The target is an RNA polymerase sigma-70 factor of the ECF subfamily from the bacterium Wenyingzhuangia, and the chain used here may be only one domain of it. Sigma factors guide RNA polymerase to the promoters where transcription begins.

Target sequence: MSKKTSKYERKDFLSFSDEELMKLFALENNELAFEEVYKRYFNSLSKYIGWMAKDIDMAKDIVQGVFSKLYNNPQLYNSDKKFKTWVYATAKNKLTNQWRDIKNRDRILSESLFLTEDTSSGVTSDSKMIQITEALENLSESHKDIFVLKYSSNLTIKEISEIYNCSEGTVKSRLFYAMKKIKEIINVKNQ

The binding site is built almost entirely from helices. It mixes greasy and aromatic residues (W51, M129, I132, L136, F147, Y151, F176, M179, I182, I186) with positively charged lysines (K47, K128, K150, K180, K183). A binder therefore meets both oily surface and positive charge.

The binder is a 64-residue minibinder that meets the site with two helices.

Starting design: QSEDTMEELWEEMMKEEEIAEEIEYEMEENGGTEWAMMEIEEAFDEMARLLALLLEWWEYEQEQ

A model of the two together, with the target as the first chain:
Amino acid sequence: MSKKTSKYERKDFLSFSDEELMKLFALENNELAFEEVYKRYFNSLSKYIGWMAKDIDMAKDIVQGVFSKLYNNPQLYNSDKKFKTWVYATAKNKLTNQWRDIKNRDRILSESLFLTEDTSSGVTSDSKMIQITEALENLSESHKDIFVLKYSSNLTIKEISEIYNCSEGTVKSRLFYAMKKIKEIINVKNQ
Amino acid sequence: QSEDTMEELWEEMMKEEEIAEEIEYEMEENGGTEWAMMEIEEAFDEMARLLALLLEWWEYEQEQ
């Protein structure tokens, strides 16, 4: 492998799009460009996956695996799509596959813990947060996912519609119904 | 101290919930308008942001 000669320094990459950086990596083997993309996304993806999985260590492993695979096989990125939406969709799909194998064991354990725990009397901070947690548990996985992408990961409606391959109107409608359901559950407890 | 922060976030969220409730009532009586839909979406958006902050606070407290 011959030495790479980059006509760009790392500080030059701050103004480059993710797509430009991925082209420099894929076509010119510019590893500094890949490092910049990694820096842009590792923490945000780990936060998103960690929230969905409720396991930050698993989330970091998943995200690291996405970038390791991309590093070794840059053609996996479909350049017809925005990198941001592709990498979020890829991480989500990887979580879904791994979570399917774990879900049955965690459900059995959760059932046991649920049966032994109950809220004490008195309306407190715990009572309010239990209401919120119950409201979220009443959402479908897709409604929870869209909520997290929008409000924790700060993706736009358009970006989410691209991840889900649906219309922006569909994303807005799902967010609206999620919030309406959450509002109704919170209201019943507080009325 | 962290309980005071949670109460502030909860109170702010409940203010936005009340706004959304009022708009829904108006929409049921008068039909939805583009303006009313925009306002309720803004209230839901702010509720959701506050809810996400509350959930982050709760997860941190459970890890202690």

In the starting design, helix 1 of the binder runs along the target's K128, K183 and I186, with M6, W10, M14, E17, E21 and E24 facing them. Helix 2 supplies much of the oily contact, through residues such as F44, A48, L51, L54 and L55. Every structure and every outcome below is computed, not measured, so read each statement about binding as a model's forecast. Each mutant is compared with the current lead, which at first is the starting design.

## Trial 1: L55F

What happens if the leucine at position 55, in helix 2 of the binder, becomes phenylalanine?

Result: predicted binding is much weaker, and the starting design stays the current lead. L55 rests against the target's W51, I132 and L136. For the mutant, the model finds no placement it can trust, so the new contacts cannot be read. One possible reason is that the larger, flat aromatic ring fits poorly where leucine sat.

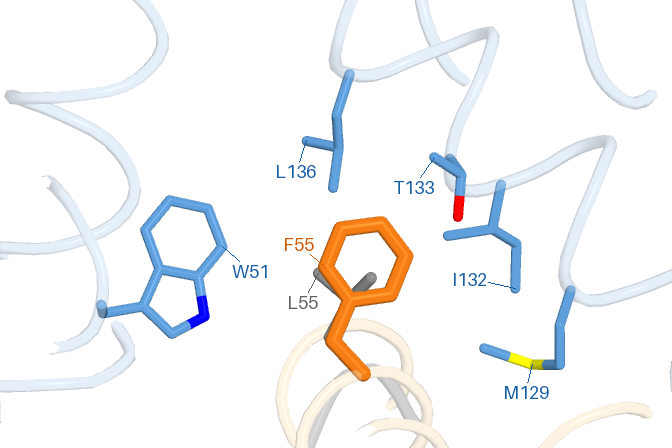
Close-up of L55F laid onto the earlier design's pose, with the old side chain in gray, the new one in orange and target residues, including W51, I132 and L136, in blue. Here and below, any dashes link polar atoms that lie close in one sampled model; some don't hold up in repeat predictions, and the text doesn't count them.

## Trial 2: A48G

Can helix 2 of the binder do without the small side chain of alanine at position 48?

Result: predicted binding is stronger, and the A48G mutant becomes the current lead. A48 touches the target's F147, Y151 and M179, while G48 only grazes the same three residues. The gain comes despite lighter contact, perhaps because removing the methyl group relieves crowding.

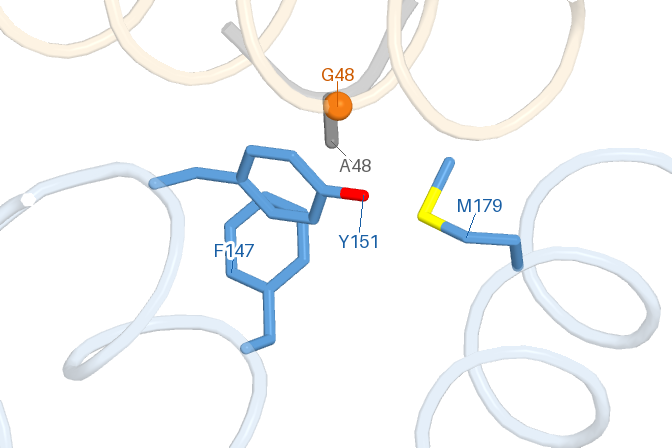
Close-up of A48G beside the target's F147, Y151 and M179.

## Trial 3: M14T

What if the methionine at position 14, in helix 1 of the binder, is replaced by threonine?

Result: the mutant's predicted binding is much weaker, so the current lead keeps M14. That methionine lies against the target's I186. With threonine, the model gives no dependable arrangement of the two proteins. Threonine is shorter and more polar, which probably suits an oily neighbor like I186 less well.

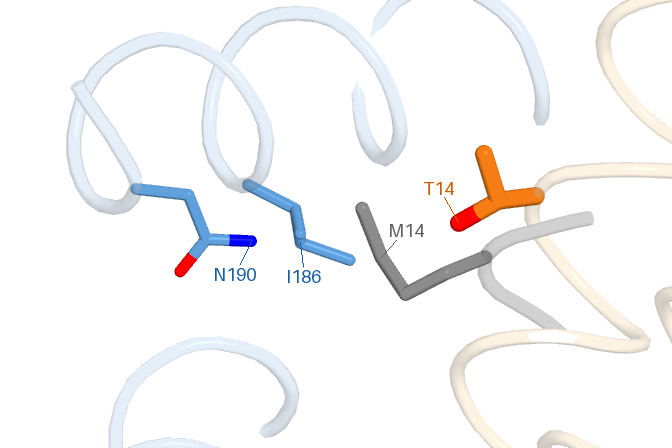
Close-up of M14T, with the target's I186 and N190 drawn.

## Trial 4: E17D

Position 17 is in helix 1 of the binder. Does it matter if its glutamate is shortened to aspartate, with the negative charge kept?

Result: weaker predicted binding, and the current lead is unchanged. E17 rests against the target's K183. D17 does too, and it adds a salt bridge to K183 and a hydrogen bond to N187. Elsewhere, the binder's W10 gains contact with the target's I186, while M37 loses its contact with F176. The new polar contacts would suggest a gain, so the contacts at position 17 do not explain this result.

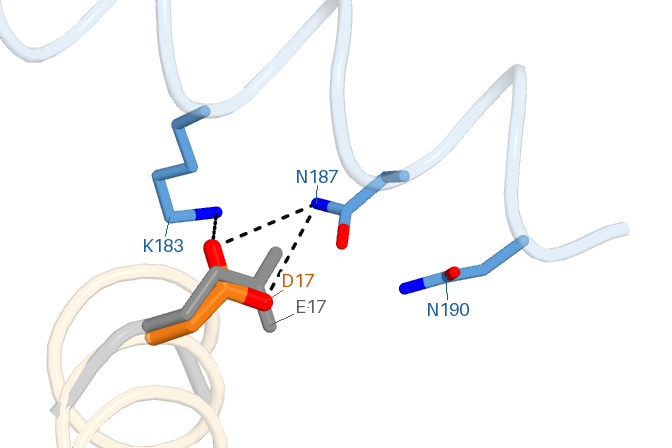
Close-up of E17D, with the target's K183, N187 and N190 drawn.

## Trial 5: L54I

Leucine and isoleucine have the same number of atoms but branch differently. Does the swap matter at position 54, in helix 2 of the binder?

Result: it does in the model, where predicted binding is weaker, and the current lead keeps L54. Leucine touches the target's M129 and I132, whereas isoleucine keeps only I132. The different branching may leave the side chain unable to cover both residues.

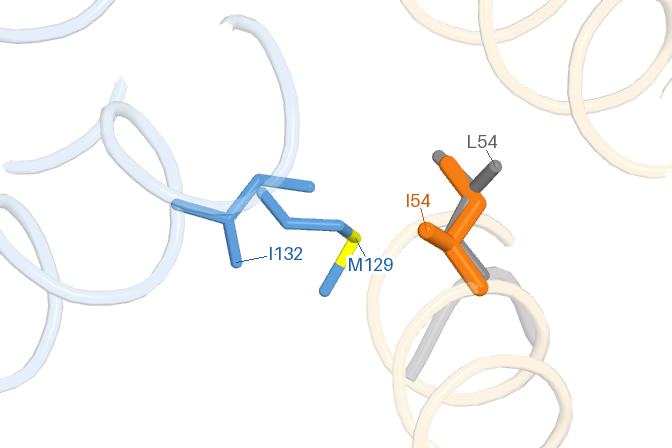
Close-up of L54I, with the target's M129 and I132 drawn.

## Trial 6: E24W

What follows when the glutamate at position 24, in helix 1 of the binder, gives way to tryptophan?

Result: predicted binding drops by a large margin, and the mutant is set aside. In the current lead, E24 forms salt bridges with the target's K180 and K183. Tryptophan has no charge to offer these lysines, and this is a likely part of the loss. Its bulk may matter as well, but the model yields no reliable pose in which to check.

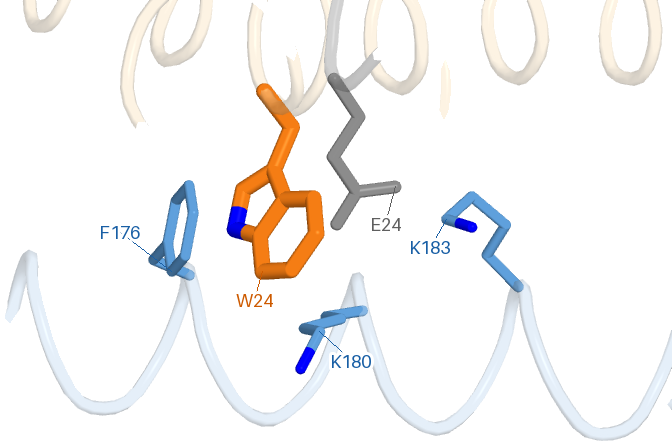
Close-up of E24W, with the target's F176, K180 and K183 drawn.

## Trial 7: E17H

Position 17 in helix 1 of the binder comes up again. What does histidine do in place of glutamate?

Result: predicted binding is stronger, and the mutant, carrying both A48G and E17H, is the new current lead. E17 only rests against the target's K183. The H17 side chain makes a hydrogen bond to the backbone of K183 and also lies against K183, I186 and N187. One side effect looks unhelpful: the binder's E24 now sits near the target's E184, which has the same charge. The broader contact of the histidine ring plausibly outweighs this.

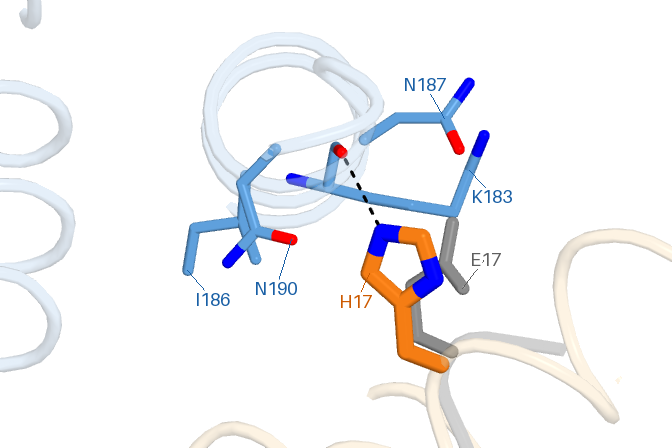
Close-up of E17H, with the target's K183, I186, N187 and N190 drawn.

## Trial 8: L55F

Does L55F, the helix 2 mutation from the first trial, fare differently in the updated binder?

Result: predicted binding is weaker than that of the current lead, which stays in place. This time the model does produce a readable pose. L55 touches the target's W51, I132 and L136, while F55 keeps W51 and L136 but loses I132. Nearby, the binder's L54 loses its contact with M129. Phenylalanine's larger, more rigid shape may be displacing its surroundings.

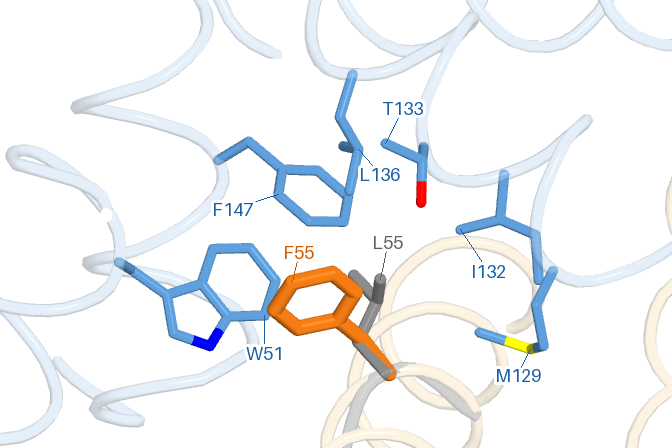
Close-up of L55F in the updated binder, with target residues including W51, M129, I132 and L136 drawn.

## Trial 9: E59V

Near the end of helix 2 of the binder, can the charged glutamate at position 59 be exchanged for the oily valine?

Result: predicted binding is about the same, and the current lead is kept. E59 makes a hydrogen bond to the target's W51, and V59 rests against that same tryptophan. One kind of contact seems to stand in for the other, since tryptophan can accommodate both polar and oily partners.

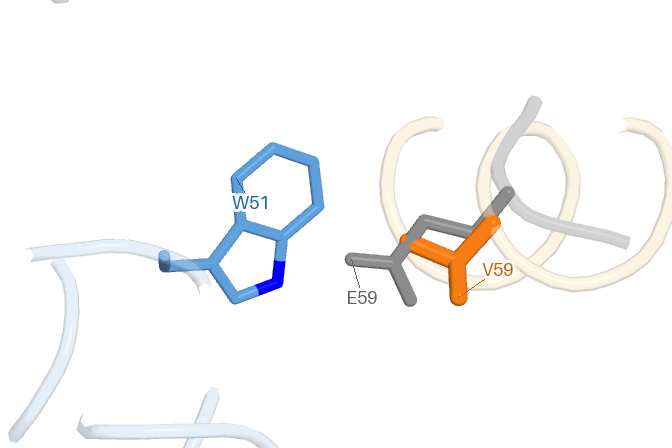
Close-up of E59V beside the target's W51.

## Trial 10: A52F

Would a large aromatic side chain at position 52, in helix 2 of the binder, make use of more of the target's surface?

Result: it reaches more surface, yet predicted binding is weaker, and the current lead keeps A52. Alanine touches only the target's Y151. Phenylalanine spreads over W51, F147, V148, Y151 and S152. Meanwhile the binder's D45 loses its salt bridge with K150, and E24 moves away from the like-charged E184. The bulk of the ring may cost more in disturbed surroundings than it earns in contact.

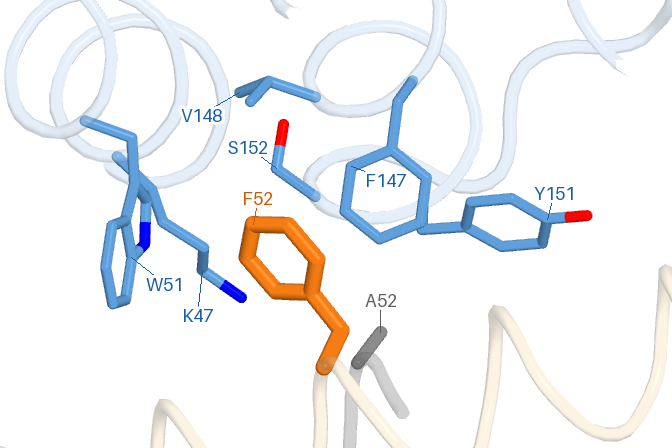
Close-up of A52F, with target residues including W51, F147, Y151 and S152 drawn.

## Trial 11: E21N

What if the glutamate at position 21, in helix 1 of the binder, loses its charge and becomes asparagine?

Result: no real change in predicted binding, so the current lead stands. E21 rests against the target's K183 and forms a salt bridge with it. N21 still rests there, replacing the salt bridge with hydrogen bonds to K183 and N187. The new polar contacts may make up for the lost charge.

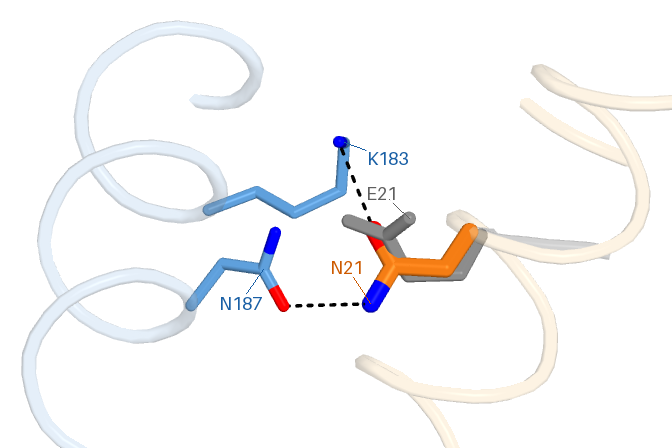
Close-up of E21N, with the target's K183 and N187 drawn.

## Trial 12: R49K

Arginine and lysine both carry a positive charge. Are they interchangeable at position 49, in helix 2 of the binder?

Result: nearly so, with predicted binding about the same and the current lead retained. R49 makes only slight contact with the target's Y151, while K49 rests against it more fully. Elsewhere, the binder's E3 comes close to the target's D126, which shares its negative charge. The small gain and the small cost may cancel.

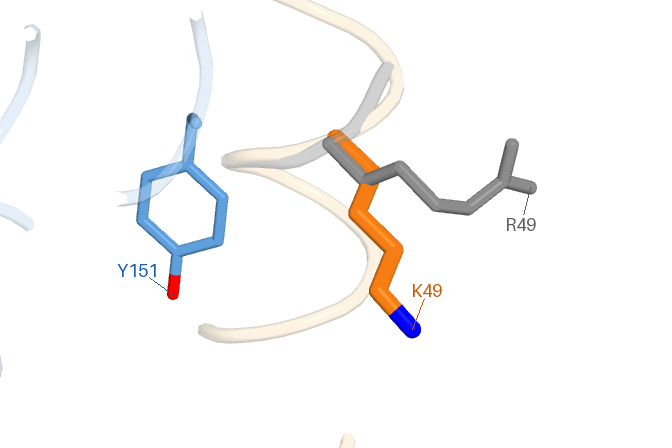
Close-up of R49K beside the target's Y151.

## Trial 13: A52E

Position 52 in helix 2 of the binder is tried once more. How does it take a long, negatively charged glutamate?

Result: predicted binding is much weaker, and A52 stays in the current lead. Alanine sits against the target's Y151, but the mutant has no pose firm enough to show what glutamate would touch. Size is a plausible problem, as a larger side chain also did worse here in A52F. Burying a charge could add to it.

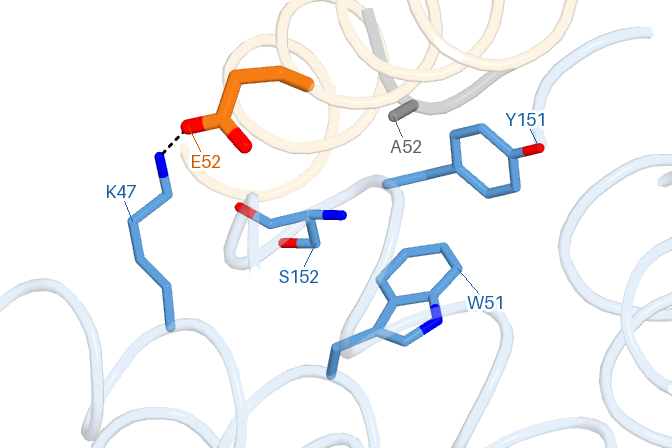
Close-up of A52E, with the target's K47, W51, Y151 and S152 drawn.

## Trial 14: G48S

Position 48 in helix 2 of the binder is now glycine. Is there room for serine, which is still small but polar?

Result: predicted binding is much weaker, and the current lead keeps G48. Glycine only skims the target's F147, Y151 and M179, and the serine mutant has no trustworthy pose to compare. Even a small side chain may be too much here, and a polar group beside these largely oily residues is unlikely to help.

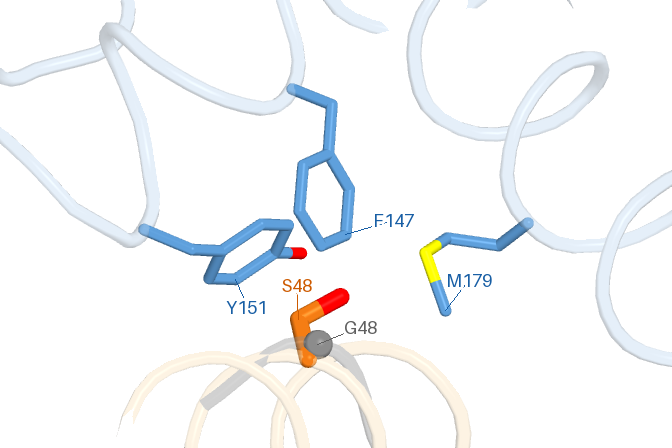
Close-up of G48S laid onto the earlier design's pose, with the target's F147, Y151 and M179 drawn.

## Trial 15: I19V

What does trimming isoleucine to valine do at position 19, in helix 1 of the binder?

Result: predicted binding is about the same, and the current lead does not change. Neither I19 nor V19 has a lasting contact with the target. The one shift noted is that the binder's E24 is no longer close to the target's E184. A modest trim away from the interface would be expected to matter little.

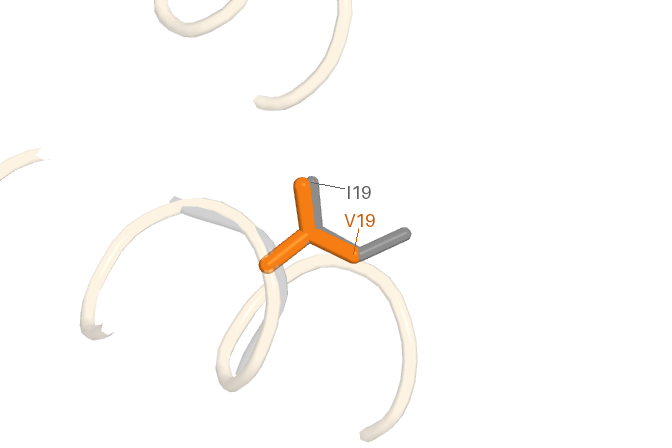
Close-up of I19V, where no target residue is near enough to be drawn.

## Trial 16: G48M

Could a long, flexible, oily methionine at position 48, in helix 2 of the binder, suit the target's greasy surface better than glycine?

Result: predicted binding is much weaker, and the current lead keeps G48. Glycine lies lightly by the target's F147, Y151 and M179, and the model cannot place the methionine mutant with any confidence. As oily character does not rescue this position, lack of space is the likelier problem.

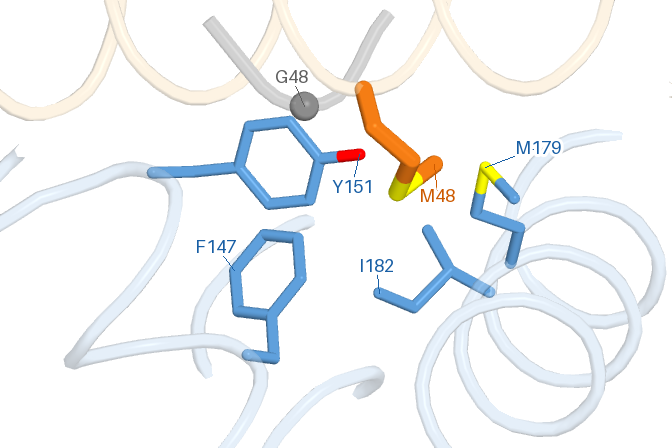
Close-up of G48M, with the target's F147, Y151, M179 and I182 drawn.

## The final design

The best design overall is the starting design with two mutations, A48G and E17H. Each strengthened predicted binding when it was added, and together they leave the design far ahead of the start in the predictions.

Final design: QSEDTMEELWEEMMKEHEIAEEIEYEMEENGGTEWAMMEIEEAFDEMGRLLALLLEWWEYEQEQ

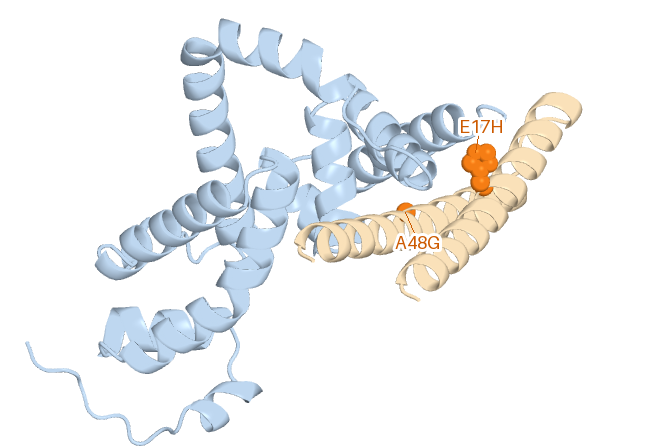
The whole final complex, with the target in pale blue, the binder in pale orange and the side chains that differ from the start shown as orange spheres.

## What this target wants from a binder

The predictions favor a binder whose second helix lies close to the target. At position 48, beside F147, Y151 and M179, glycine does better than alanine, and serine and methionine do much worse, so the advice is to leave that spot bare. Position 52, by Y151, favors small alanine over phenylalanine or glutamate.

Around them, the oily side chains need the right shape as well as the right character. Leucine is favored at position 55, against W51, I132 and L136, where phenylalanine loses in both versions of the binder tested. Leucine also beats isoleucine at position 54, against M129 and I132. On helix 1, methionine at position 14 suits I186 better than threonine does.

The lysines call for well-placed polar partners. Glutamate at position 24, facing K180 and K183, is favored over tryptophan. At position 17, histidine does better than glutamate, while aspartate does worse despite its salt bridge to K183, so adding negative charge is not a dependable route to a gain. Position 21 accepts either glutamate or asparagine.

Positions 19, 49 and 59 tolerate the single swaps tried there. Residues such as W10, F44, L51 and W58 also line the modeled interface, but they were never varied, so their importance remains untested. Above all, avoid bulk at positions 48 and 52, and do not assume that more contact means stronger predicted binding.